# Designing an antibody Fv against a ParB N-terminal domain-containing protein

Our target is a ParB N-terminal domain-containing protein from Cyanophyceae.

Target sequence: MKLQTKLIAVKRINSSTARSSFSADEIEQVANLIVNAEGIINPIILRQHSLESYEVVDGHFEYHAAVRAKEISLLKGETVQAIILEPENEEILLEQVSILRRILLHHSHLQPHLP

Starting heavy (HC) and light (LC) chains, each numbered sequentially: VH: EVQLVQSGPELKKPGASVKVSCKASGYTFTKYKINWVRQAPGQGLEWMGWINIGRGKPTYADDFKGRFVFSLDTSVSTAYLQISSLKAEDTAVYYCERYGYPSNWGQGTLVTVSS VL: DIQVTQSPSSLSASVGDRVTITCITSTDEFFILNWYQQKPGKVPKLLISGVSFLKPGVPSRFSGSGSGTDFTLTISSLQPEDVATYYCLQHKIGLSTFGQGTKVEIK

Every structure here, and every gain, loss or lack of change, is a computational estimate rather than a measurement.

## 1. HC S103Y

We begin in CDR-H3. The starting design has no reliable placement on the target, so HC S103 has no known partners.

The mutation is predicted to improve binding, and this mutant becomes the parent sequence. The tyrosine hydrogen-bonds to target R47, and its longer reach may help the antibody settle.

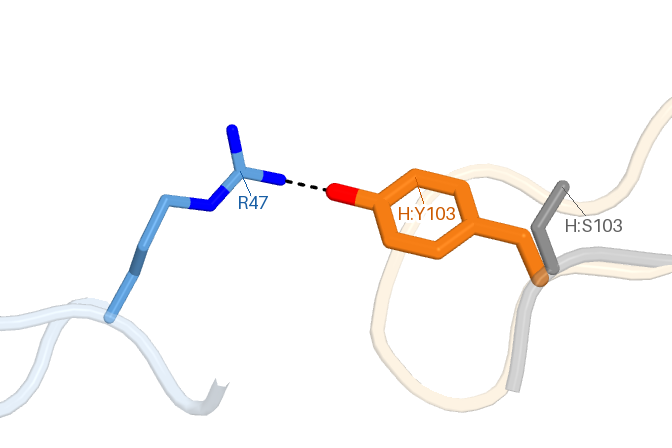
HC S103Y beside target R47, with the old side chain gray, the new one orange and the target blue. Here and below, any dashes link polar atoms that lie close in one sampled model; a bond that most other predictions lack is treated as absent in the text.

## 2. LC F31T

In CDR-L1, LC F31 rests against target V57, L94, V97, S98 and R101.

Threonine brings a large predicted loss, and the model can no longer place the antibody reliably. This arrangement probably depends on the ring covering that largely hydrophobic patch.

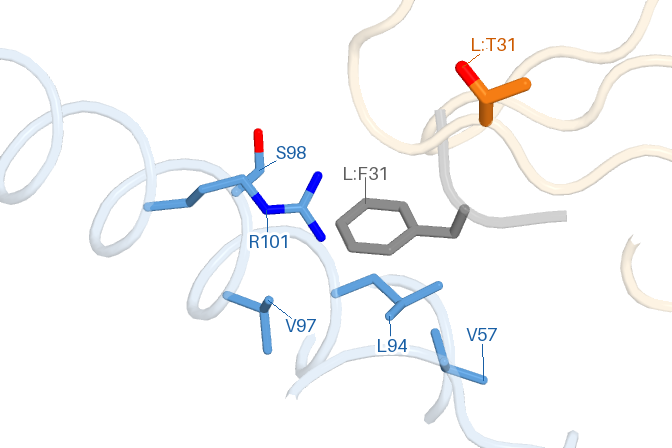
LC F31T with target V57, L94, V97, S98 and R101.

## 3. HC Y101D and LC S49Y/S52F/L54K

HC Y101, in CDR-H3, lies along target Q48, H49 and S50 and hydrogen-bonds to the target's L51 backbone. Framework LC S49 hydrogen-bonds to target H49 and E55. In CDR-L2, LC S52 grazes target S16, and the LC L54 backbone hydrogen-bonds to target H49.

This mutant is far less likely to bind, by the model, and its position is uncertain. Lost aromatic packing or crowding around target H49 could be responsible, but we cannot separate the mutations.

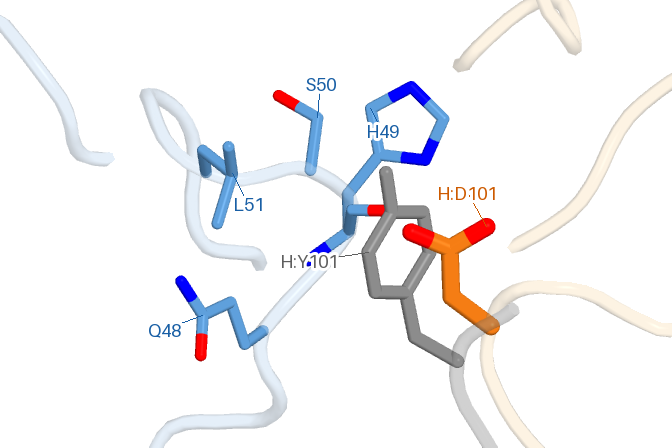
HC Y101D with target Q48, H49, S50 and L51.

## 4. HC Y99F and LC S49H

HC Y99, in CDR-H3, hydrogen-bonds to target R47 and E90 and leans on the latter. LC S49 has its bonds to target H49 and E55.

The pair is computed to be strongly unfavorable, leaving no dependable complex. Both mutations remove a hydrogen-bonding hydroxyl, and either loss might matter.

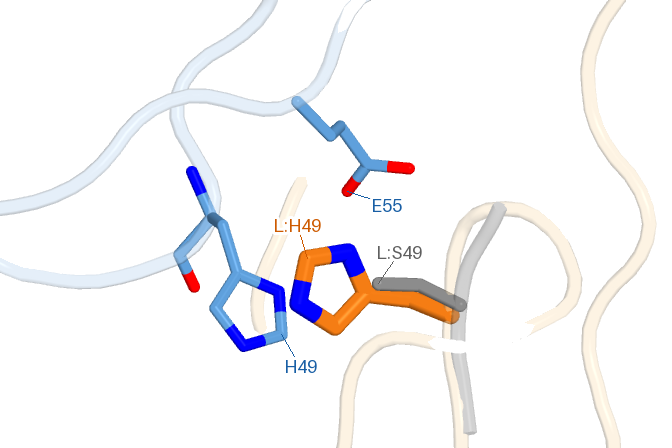
LC S49H with target H49 and E55.

## 5. HC G56R

HC G56, in CDR-H2, makes no lasting contact with the target.

Arginine is expected to enhance affinity, so we keep it. It finds no steady partner either, although HC W50 gains a hydrogen bond to target E91. The effect may be indirect, through loop shape or attraction to the acidic target surface.

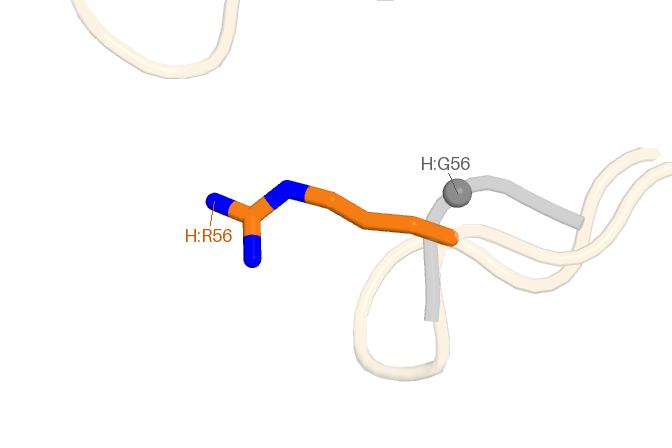
HC G56R, with no target residue close enough to draw.

## 6. HC Y103E

We return to HC Y103 and its hydrogen bond to target R47.

Predicted binding is essentially unchanged, and we retain tyrosine. Glutamate forms no persistent contact, despite a charge that could suit arginine. So that hydrogen bond seems dispensable here, and may not explain the earlier gain.

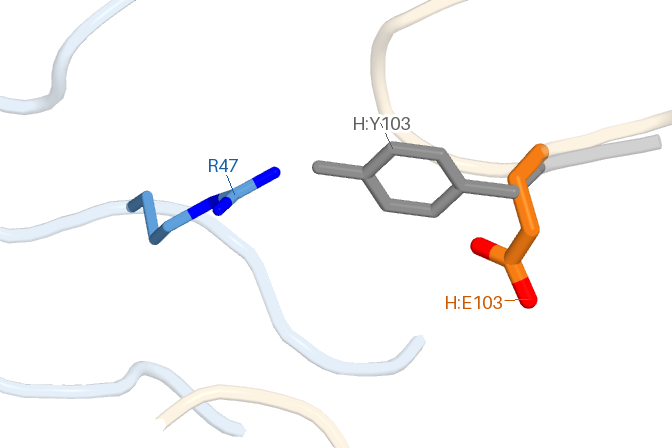
HC Y103E with target R47.

## 7. LC F31T/K55Q

LC F31 covers target V57, L94 and V97. LC K55, in CDR-L2, lies against target H49 and hydrogen-bonds to its backbone.

The result is a predicted gain, and both mutations enter the parent sequence. The antibody shifts: LC T31 only brushes target R47, while LC F30 takes over target V57 and L94. LC Q55 preserves the backbone bond and HC Y99 gains packing against target P87, though HC W50 leaves target E91 and LC S49 loses its bond to target E55.

Why is LC F31T tolerated now? Probably because a neighboring ring fills in, though we cannot tell whether LC K55Q or the earlier HC G56R permits this.

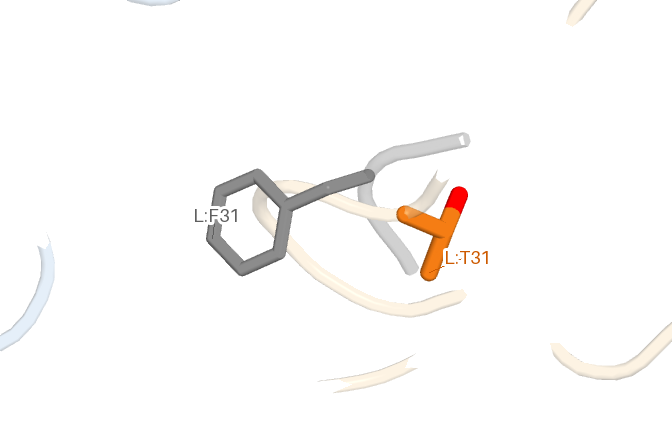
LC F31T, with no target residue near enough to show.

## 8. HC T30N and LC F30Y

HC T30, in CDR-H1, skims target E88. LC F30 now sits on target V57, L94 and V97.

Together, these mutations are predicted to impair binding. The asparagine still skims target E88, but the tyrosine loses steady contact, and LC E29 loses its salt bridge to target R102. A hydroxyl may suit the hydrophobic patch poorly, although this mutant does not isolate it.

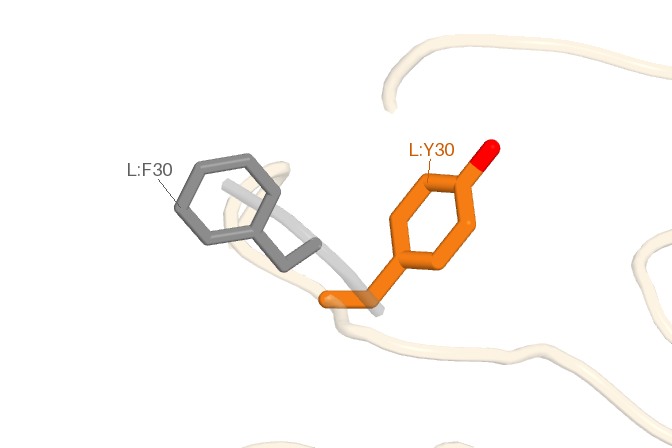
LC F30Y, with no target residue within drawing range.

## 9. LC K92Y

LC K92, in CDR-L3, has no consistent target partner.

Tyrosine is expected to reduce affinity sharply. It just reaches target R102, and new contacts form elsewhere with target R47 and S98. But the HC K33 salt bridge to target E90, the HC R55 bond to target N89 and HC Y99 packing against target P87 all disappear. The ring may disturb the heavy chain's fit indirectly.

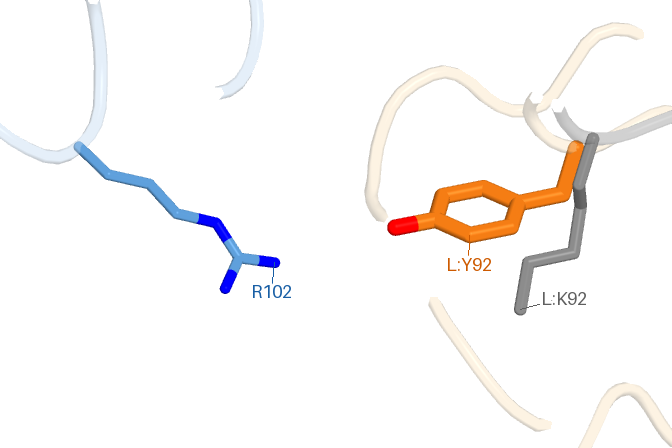
LC K92Y with target R102.

## 10. HC Y101I and LC S49F

HC Y101 spans target Q48 through S50 and bonds to the target's L51 backbone. LC S49 touches and hydrogen-bonds to target H49.

Here we see a large predicted loss. Isoleucine reaches only target H49 and S50, while phenylalanine presses against target R47 and H49. Neither side chain can hydrogen-bond, which may contribute. Contacts with target E88, N89 and S53 also go, and new ones with target E91 and D58 evidently do not compensate.

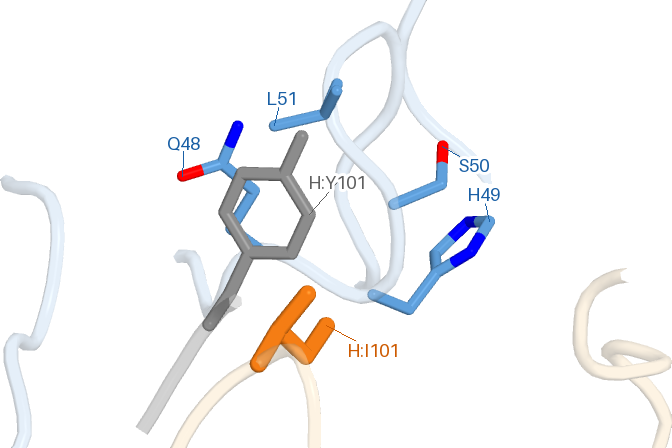
HC Y101I with target Q48, H49, S50 and L51.

## 11. LC F30L

Now LC F30, on target V57, L94 and V97, changes alone.

Leucine makes the antibody less likely to bind, by the model. It holds no steady contact, and the salt bridge from LC E29 to target R102 breaks again. Hydrophobicity alone seems insufficient; phenylalanine's shape probably matters too.

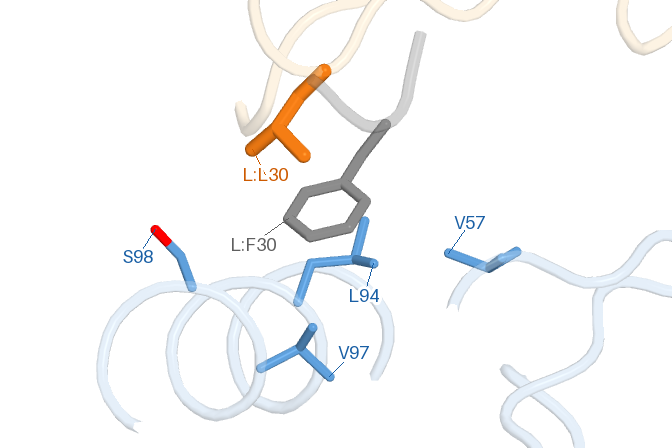
LC F30L with target V57, L94, V97 and S98.

## 12. HC Y99K

HC Y99 nestles against target P87 and E90 and hydrogen-bonds to that glutamate.

Lysine is computed to be highly unfavorable, and no trustworthy arrangement emerges. It could in principle pair with glutamate, but likely cannot replace a rigid ring carrying a well-placed hydroxyl.

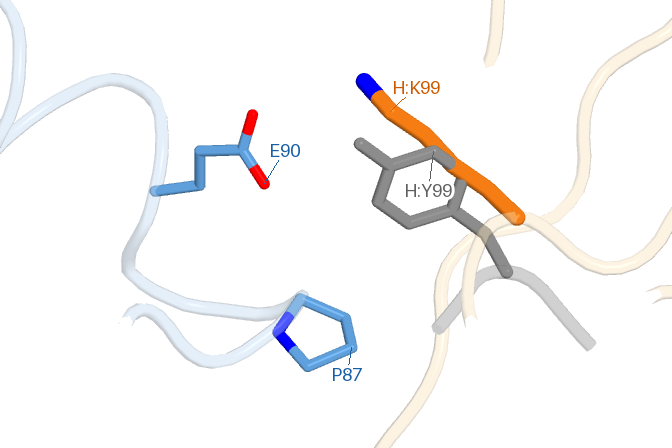
HC Y99K with target P87 and E90.

## 13. HC Y32M/G54A and LC I32N/V51A

HC Y32, in CDR-H1, contacts target P87, and HC G54, in CDR-H2, grazes target E88. LC I32, in CDR-L1, meets target R47, while LC V51, in CDR-L2, has no regular partner.

The combination is predicted to improve binding and becomes the parent sequence. HC M32 lets go of target P87; the other mutated positions keep their contacts much as before. The LC F30 backbone gains a hydrogen bond to target R47, and HC K31 trades a backbone bond with target E88 for packing. Yet HC K33 loses target P87 and E90, and LC E29 approaches the similarly charged target D58. These mixed changes neither clearly explain the gain nor single out a mutation.

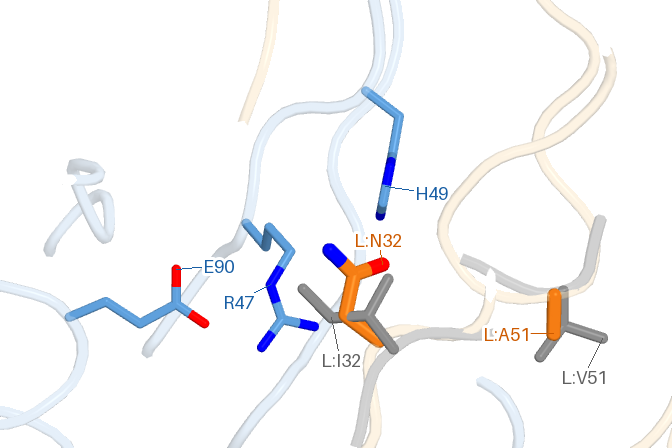
LC I32N/V51A with target R47, H49 and E90.

## 14. HC R56G/Y103S and LC E29I/F30Y

HC R56 and Y103, both without steady contacts, revert to their starting residues. LC E29 salt-bridges to target R102 and sits near target D58. LC F30 covers the hydrophobic patch and bonds through its backbone to target R47.

This mutant is expected to reduce affinity greatly, and cannot be placed with confidence. Undoing earlier gains, removing the salt bridge and making the ring more polar could each contribute.

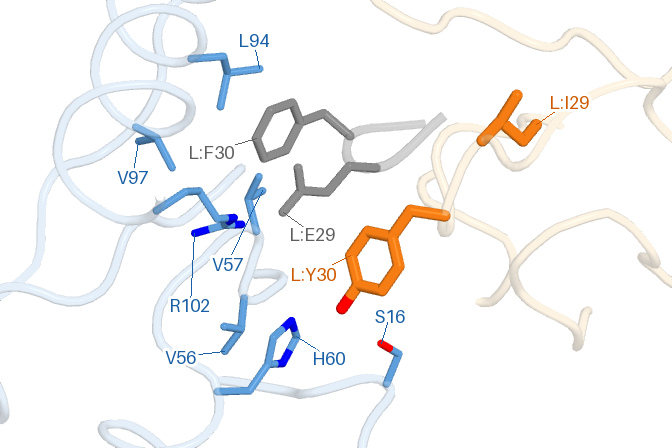
LC E29I/F30Y with target S16, V56, V57, H60, L94, V97 and R102.

## 15. HC Y101H

HC Y101 lies along target Q48, H49, S50 and L51.

Histidine is predicted to impair binding severely. It no longer reaches target L51. HC A54 gains packing against target E88, but LC F30 loses its bond to target R47 and LC I93 leaves target E91. The smaller ring may support the whole interface less well.

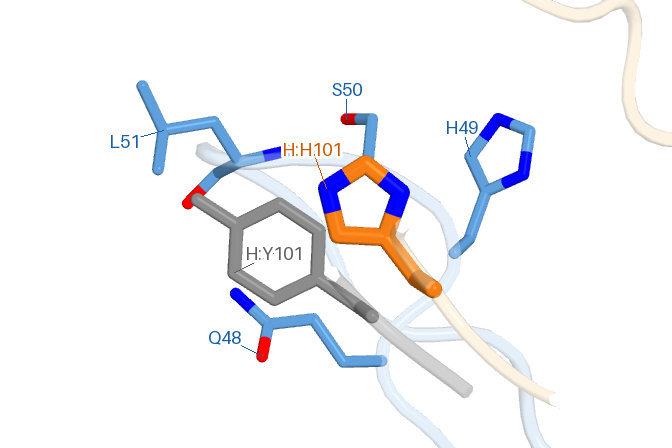
HC Y101H with target Q48, H49, S50 and L51.

## What this target wants

The best design is mutant 13, carrying HC Y32M/G54A/G56R/S103Y and LC F31T/I32N/V51A/K55Q. It shows a large predicted gain over the start and a confidently modelled interface.

Final sequences: VH: EVQLVQSGPELKKPGASVKVSCKASGYTFTKMKINWVRQAPGQGLEWMGWINIARRKPTYADDFKGRFVFSLDTSVSTAYLQISSLKAEDTAVYYCERYGYPYNWGQGTLVTVSS VL: DIQVTQSPSSLSASVGDRVTITCITSTDEFTNLNWYQQKPGKVPKLLISGASFLQPGVPSRFSGSGSGTDFTLTISSLQPEDVATYYCLQHKIGLSTFGQGTKVEIK

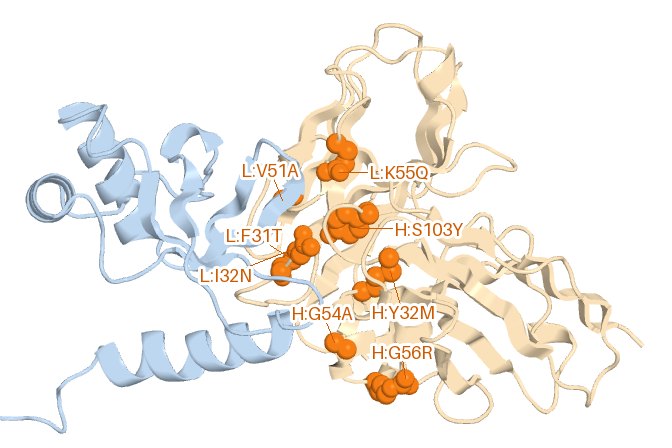
The final complex, with the target pale blue, the binder pale orange and side chains that differ from the start as orange spheres.

The predictions favor aromatic anchors: tyrosine at HC 99 against target P87 and E90, tyrosine at HC 101 along target Q48 through L51, and phenylalanine at LC 30 on target V57, L94 and V97. LC F53, against target N14, H49 and S53 through E55, and LC I93, against target E91 and L94, add packing but are never varied.

Around these, the model favors polar partners: LC S49 and Q55 for target H49, HC N52 and R55 for the target's E88 backbone, and LC E29 for target R102. HC R56 is worth keeping even without a direct contact.

The predictions argue against replacing the anchor rings, leaving the hydrophobic patch uncovered, or putting tyrosine at LC 92. They also caution against bulk at LC 49, although that evidence comes only from combined mutations.